Nanobody variants against an amine oxidase

A phenylalanine on a loop of the target, an amine oxidase, sits amid side chains from the starting nanobody's framework and its binding loops CDR1 and CDR3.

Target sequence: MKDSLGYLHEVWLCPNEHGQSLPACIPVGPDGDAARALNEPGSEWVWTFWTRSHAETMVVYYEFVGYGEYCVLNDLDRQPYSSDAYERQTTYLFRDDTISISGSEARR

Starting nanobody: EVQLVESGGGLVQPGGSLRLSCAASGFTSISYIDSWVRQAPGKGLEWIGRIDSDNGILYNPSLKSLVTISRDNSKNTLYLQMNSLRAEDTATYYCARVVSRRGLLMYWGQGTTVTVSS

Modelled complex:
């Protein structure tokens, strides 16, 4: 069975107390709720992308933010995201408050 | 301008089959997730399944093998095949496309109504 699905992630720029903007990579949907709750006021969602594993996510994220080469430290991170993770995200994407006839932005 | 247009809805007898179509036009992004979503009278949204631009398909487990999603890239059209329809499948059926950008953009069609009744 084909298991190559894209799992969406948000990239945020989060101000710190010194006025610097630090990036964060957070899953779209409930798997990212705890991390997203830590965002300071003024945090800005600047990019969205998808991948099939945490290792792939970190490679793409590091390239986007300019951190250089990501070294996979845990080979388990190369495993595809679980079907449960995809189901939670998909249920979140299509919750009642996202309906629009012409188009909508789920987040800024 | 981007557009999603559903078609193929109508009145069908219980036990019947129906294929819905969703024609996409005006989209320039090469990375997207398409979905079929339905809303029965008096109920909330229920996603049916999704197919991404890399042809990964995921179905809602509550609808286990009741439906088949496919895409014809030459026609830029998404399909939903439904078999053995029952009264509880009566709903407005929408297609939706999620496009990755700054933020997340979700486009919805106008919906097509399926009524399963004798």
């Amino acid at each position: 069975m084909k298991d190559s699905l894209g799992y969406l992630h948000e990239v945020w720029l989060c101000p710190n107390e010194h006025g610097q903007s630090l990036p964060a990579c957070i899953p779209v949907g409930p798997d990212g709720d705890a991390a997203r709750a830590l965002n300071e006021p003024g945090s800005e969602w600047v990019w969205t992308f998808w991948t099939r594993s945490h290792a792939e996510t970190m490679v793409v994220y590091y390239e986007f933010v300019g951190y250089g080469e990501y070294c996979v430290l845990n080979d388990l991170d190369r495993q595809p995201y679980s079907s449960d993770a995809y189901e939670r995200q998909t249920t979140y994407l299509f919750r009642d408050d996202t309906i629009s006839i012409s188009g909508s932005e789920a987040r800024r | 301008e981007v557009q999603l247009v559903e078609s193929g809805g109508g009145l069908v007898q219980p036990g019947g089959s129906l294929r819905l179509s969703c024609a996409a036009s005006g989209f320039t992004s090469i990375s997207y997730i398409d979905s079929w979503v339905r809303q029965a009278p008096g109920k909330g949204l229920e996603w049916i399944g999704r197919i991404d631009s890399d042809n990964g398909i995921l179905y809602n487990p509550s609808l286990k093998s009741l439906v088949t999603i496919s895409r014809d890239n030459s026609k830029n059209t998404l399909y939903l095949q439904m078999n053995s329809l029952r009264a509880e499948d009566t709903a407005t059926y929408y297609c939706a496309r999620v496009v990755s950008r700054r933020g997340l953009l979700m486009y919805w069609g106008q919906g097509t109504t399926v009524t399963v009744s004798s």

That residue is target Phe94, with numbering sequential along each chain rather than by an antibody scheme. Nothing here is measured: the structures are predicted, and each outcome comes from comparing the computed interfaces. Every variant is built on and judged against the baseline, the best design so far.

Problem: What happens when the binder's CDR3 takes the change Met106 to Ile?

Solution: The variant is expected to be a stronger binder and becomes the baseline. Methionine rests against target Leu93 and Phe94, whereas isoleucine meets target Thr98 and forms a backbone-to-backbone hydrogen bond with target Ala106. Binder Val98 also reaches target Phe94, and binder Tyr107 meets target Glu105. These gains apparently outweigh the losses, which include binder Asp54's salt bridge to target Arg52.

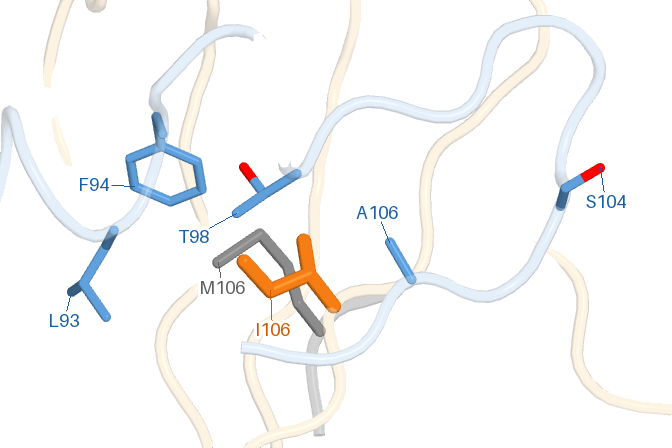
Met106 to Ile, with the old side chain gray, the new one orange, and target Leu93, Phe94, Thr98 and Ala106 blue. The close-ups each come from a single predicted structure, whose polar contacts are dashed; the discussion ignores those that don't recur across predictions.

Problem: How does Ile106 to Asp fare at the same position?

Solution: A far weaker binder is expected. Isoleucine holds target Thr98 and Ala106, but the aspartate variant cannot be placed reliably. Burying a charge in this partly nonpolar spot is probably costly.

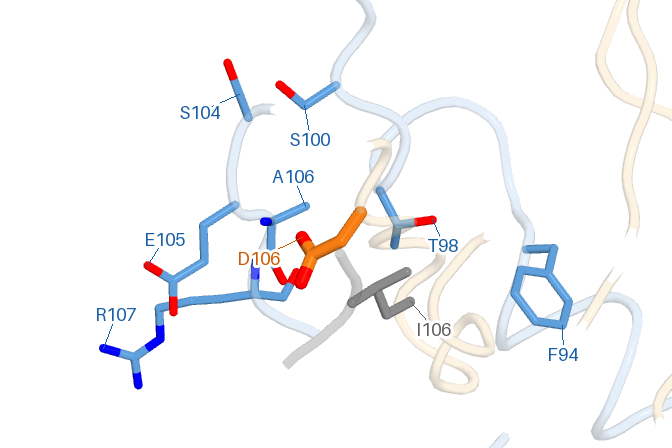
Ile106 to Asp, overlaid on the baseline pose near target Phe94, Thr98 and Ala106.

Problem: What about Leu58 to Ile in CDR2 together with Tyr107 to Trp in CDR3?

Solution: This pair is expected to make a much weaker binder. In the baseline, the leucine lies against target Tyr86 and the tyrosine against target Glu105. The variant has no dependable pose, so the cause could be the altered branching, the larger ring or both.

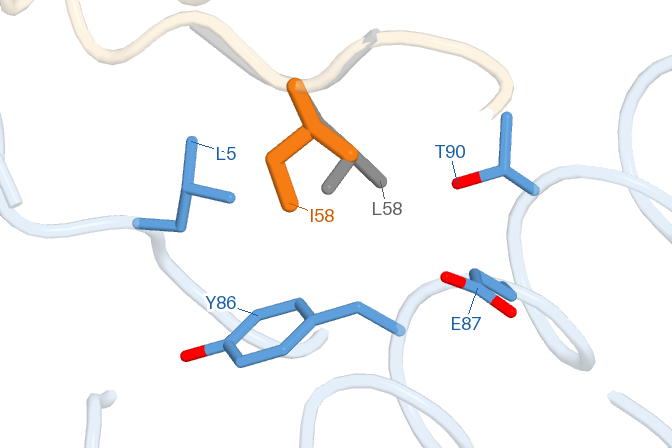
Leu58 to Ile, overlaid on the baseline pose near target Leu5, Tyr86 and Glu87.

Problem: What follows from Arg102 to Lys and Gly103 to Pro, both in CDR3?

Solution: The prediction is a far weaker binder, with uncertain placement. The original residues only graze the target strand around Trp45, so lost contacts explain little. Proline may restrict the loop's shape, though neither change is tested alone.

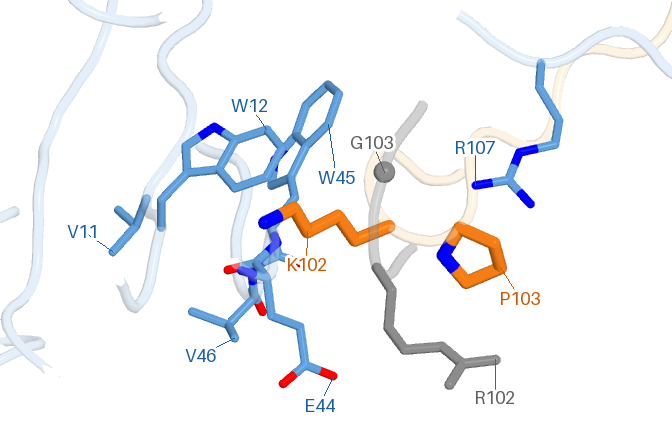
Arg102 to Lys and Gly103 to Pro, overlaid on the baseline pose near target Glu44, Trp45 and Val46.

Problem: How does Leu58 to Val in CDR2 do on its own?

Solution: It is expected to be a weaker binder. Leucine contacts target Tyr86, and the shorter valine may not reach that ring, though the new pose is too uncertain to confirm this.

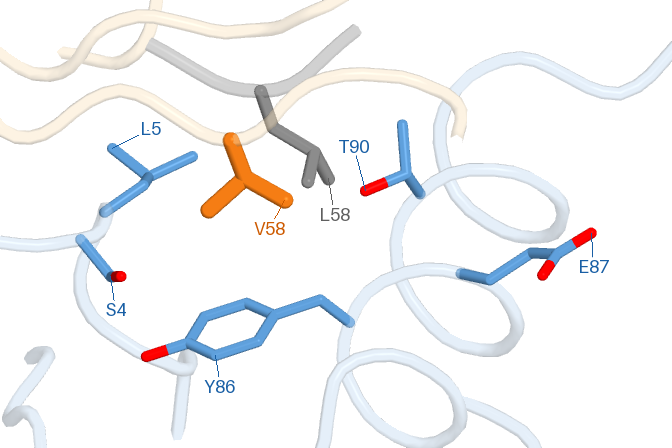
Leu58 to Val, with target Leu5, Tyr86 and Glu87.

Problem: What comes of Tyr32 to Lys in CDR1 with Leu104 to Met in CDR3?

Solution: A much weaker binder is predicted, without a trustworthy pose. The tyrosine only brushes target Trp50, while the leucine nestles against target Val28, Trp45 and Arg108. Flexible methionine might fill that space less well, but the lysine's added charge could also be responsible.

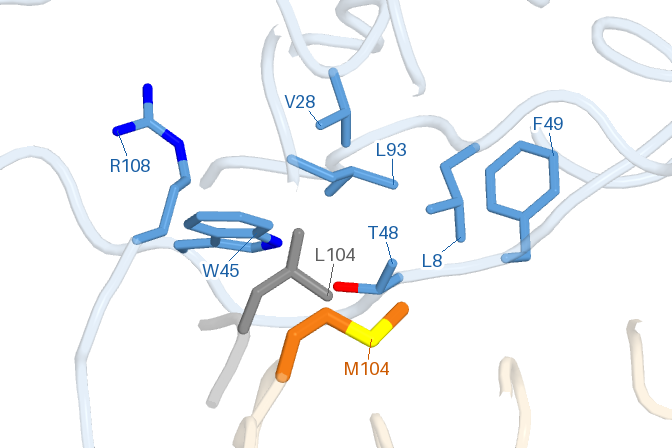
Leu104 to Met, overlaid on the baseline pose near target Val28, Trp45 and Arg108.

Problem: What does Ser53 to Asp do in CDR2?

Solution: The variant is expected to be a far weaker binder. Serine makes only glancing contact with target Trp50, and no reliable arrangement emerges with aspartate. The contacts do not explain so large an effect.

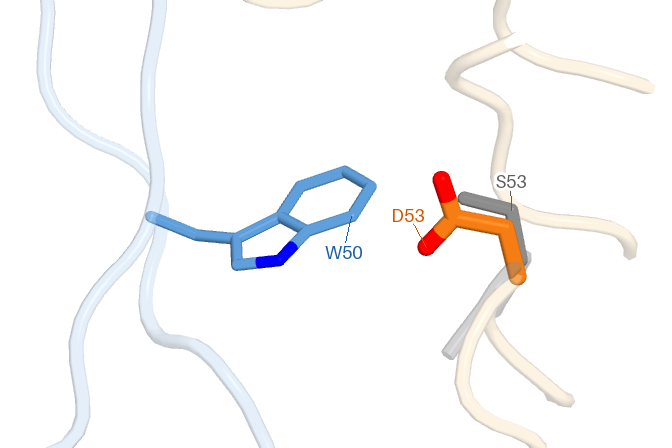
Ser53 to Asp, overlaid on the baseline pose beside target Trp50.

Problem: How do Asn55 to Gly in CDR2 and Ile106 to Thr in CDR3 fare together?

Solution: They are expected to give a stronger binder, and both enter the baseline. Asparagine has no consistent partner, while glycine skims target Lys2 and Asp3. Threonine trades isoleucine's contacts with target Thr98 and Ala106 for light touches on Leu93 and Arg107. The pose shifts, and binder Leu45 and Trp108 lose hydrogen bonds to target Asp96 and Thr98, respectively. These contacts leave the gain unexplained, and neither change can take sole credit.

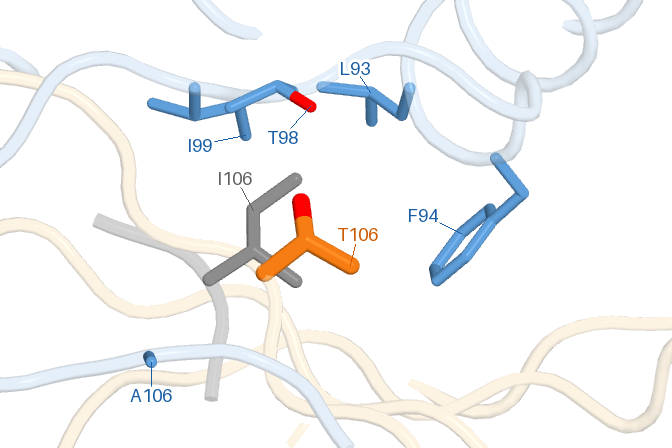
Ile106 to Thr, with target Leu93, Phe94, Thr98 and Ala106.

Problem: What about Ser35 to Phe in CDR1 with Leu105 to Val in CDR3?

Solution: The expected result is a far weaker binder, with no settled pose. The serine sits against target Phe94, and the leucine just grazes target Ser100 and Glu105. A bulky ring could crowd Phe94, although this pair cannot separate the two changes.

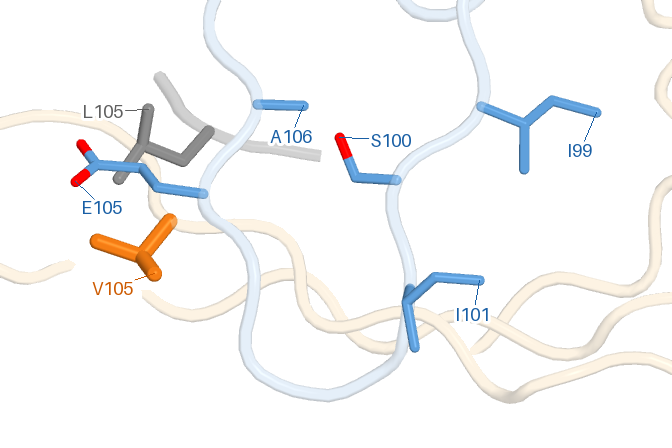
Leu105 to Val, with target Ile99, Ser100 and Glu105.

Problem: What is the effect of Thr106 to Gly in CDR3?

Solution: Glycine is expected to make a much weaker binder. Threonine only lightly touches target Leu93 and Arg107, yet without it the placement becomes unreliable. Added backbone freedom may loosen the loop.

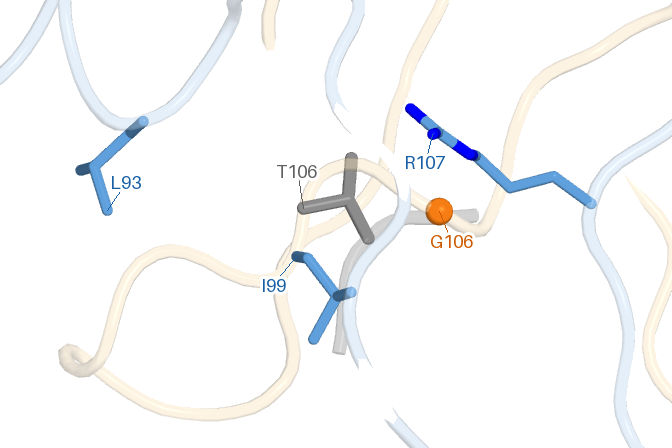
Thr106 to Gly, overlaid on the baseline pose near target Leu93, Ile99 and Arg107.

Problem: What does Ser100 to Val do in the binder's CDR3?

Solution: A stronger binder is expected, and this variant becomes the baseline. Serine scarcely reaches target Thr48, whereas valine fits against target Leu8, Thr48 and Trp50. Its methyl groups likely suit this largely nonpolar strand surface. Elsewhere, target Thr98 gains packing from binder Thr106 and hydrogen bonds from binder Trp108.

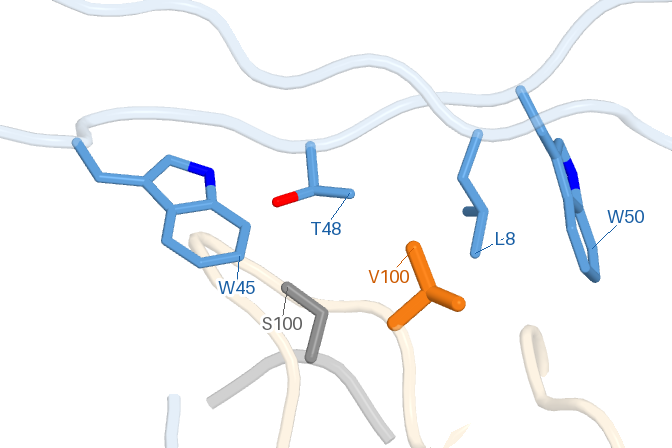
Ser100 to Val, with target Leu8, Trp45, Thr48 and Trp50.

Problem: How do Arg50 to Phe and Asp52 to Ser fare together in CDR2?

Solution: The variant is expected to be a far weaker binder. Both original residues hydrogen-bond to the backbone of target Gly6. The arginine also bonds to target Thr90, and the aspartate rests on target Leu5 and Trp50. The new pose is uncertain, but disruption of this polar network is a plausible cause.

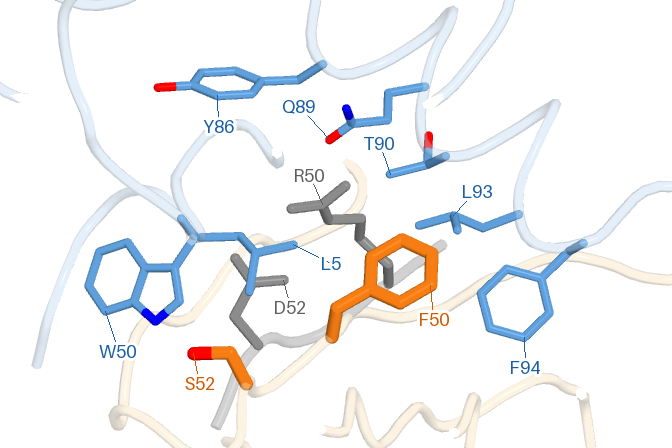
Arg50 to Phe and Asp52 to Ser, with target Leu5, Trp50, Thr90 and Phe94.

Problem: And Arg50 to Ser as a single change?

Solution: Here too the prediction is a much weaker binder. Serine touches target Leu5 but loses arginine's hydrogen bonds to target Gly6 and Thr90. Binder Trp47 also lets go of target Thr91, and binder Ile33 of target Phe94. New salt bridges from binder Asp52 and Asp54 to target Arg52 do not compensate, suggesting that arginine's long polar reach matters.

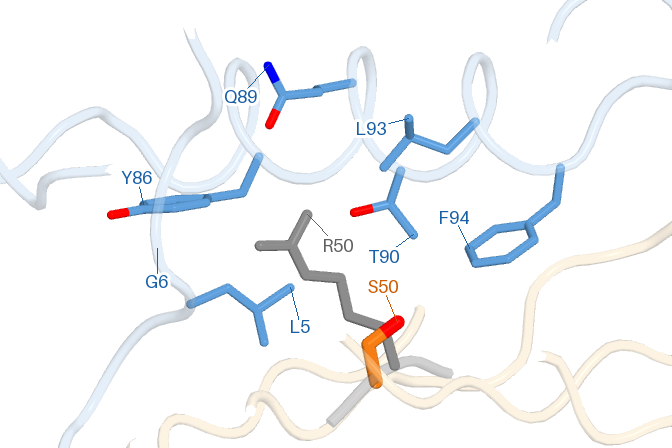
Arg50 to Ser, with target Leu5, Gly6, Thr90 and Phe94.

Problem: What happens with Thr106 to His in CDR3?

Solution: An about equally strong binder is expected, so the baseline keeps threonine. Histidine retains the contact with target Thr98 and adds a hydrogen bond to the backbone of target Leu93. Binder Leu104 meanwhile loses target Val28, which may offset that bond.

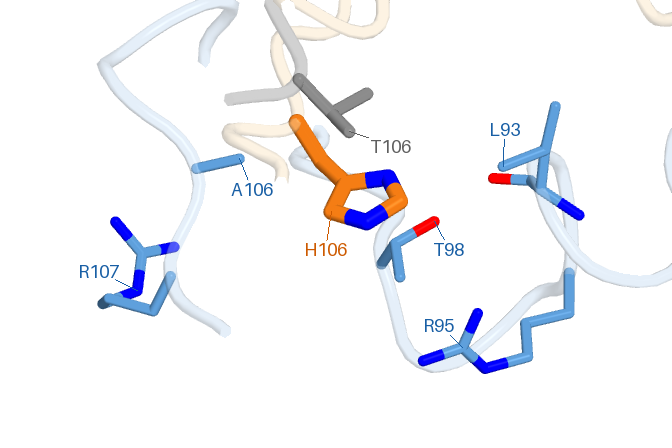
Thr106 to His, with target Leu93, Thr98 and Arg107.

Problem: How does Ser35 to Gln fare in CDR1?

Solution: It is expected to be a far weaker binder, and its position on the target is unclear. Serine lies directly against target Phe94. As with phenylalanine at this binder position, there may be no room for a larger side chain.

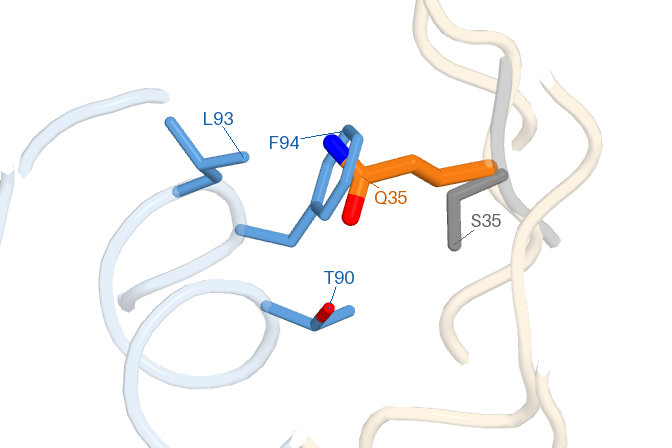
Ser35 to Gln, overlaid on the baseline pose near target Thr90, Leu93 and Phe94.

Problem: What does Asp52 to Glu do in CDR2?

Solution: A weaker binder is expected. Both residues lie against target Leu5 and Trp50 and hydrogen-bond to the backbone of target Gly6, so the contacts do not account for the difference. The longer side chain may cost more to hold in place.

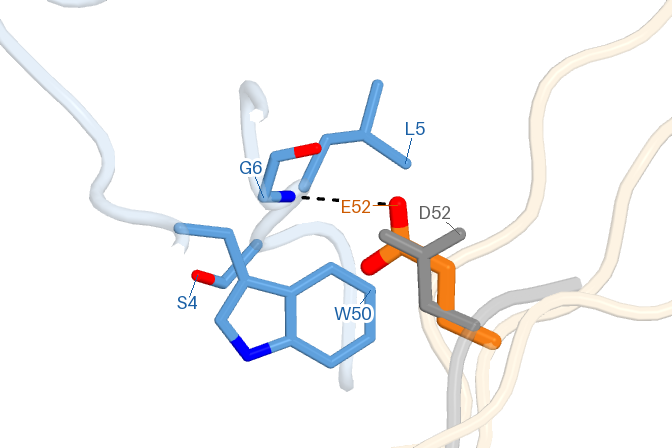
Asp52 to Glu, with target Leu5, Gly6 and Trp50.

The best design overall carries Asn55 to Gly, Ser100 to Val and Met106 to Thr. It is expected to be a far stronger binder than the start, with moderate confidence in its predicted interface.

Final nanobody: EVQLVESGGGLVQPGGSLRLSCAASGFTSISYIDSWVRQAPGKGLEWIGRIDSDGGILYNPSLKSLVTISRDNSKNTLYLQMNSLRAEDTATYYCARVVVRRGLLTYWGQGTTVTVSS

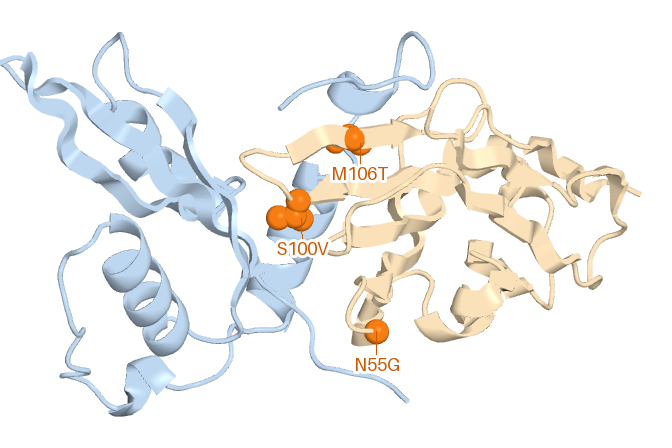
The final complex, with the target pale blue, the binder pale orange and side chains that differ from the start as orange spheres.

The predictions favor a binder that surrounds target Phe94 with nonpolar Ile33, Val37, Ala96, Val98 and Trp108, plus a small Ser35. Binder Val100 and Leu104 supply aliphatic side chains for the target strands around Leu8 and Thr48, while binder Trp47 and Leu58 cover the target helix from Tyr86 to Thr91. Binder Arg50 and Asp52 provide polar anchors to the backbone of target Gly6. At binder position 106, threonine and histidine serve about equally well.

On the binder, the same predictions argue against aspartate or glycine at 106, aspartate at 53, bulk at 35, a shorter side chain at 58, a longer acid at 52, and giving up the arginine at 50.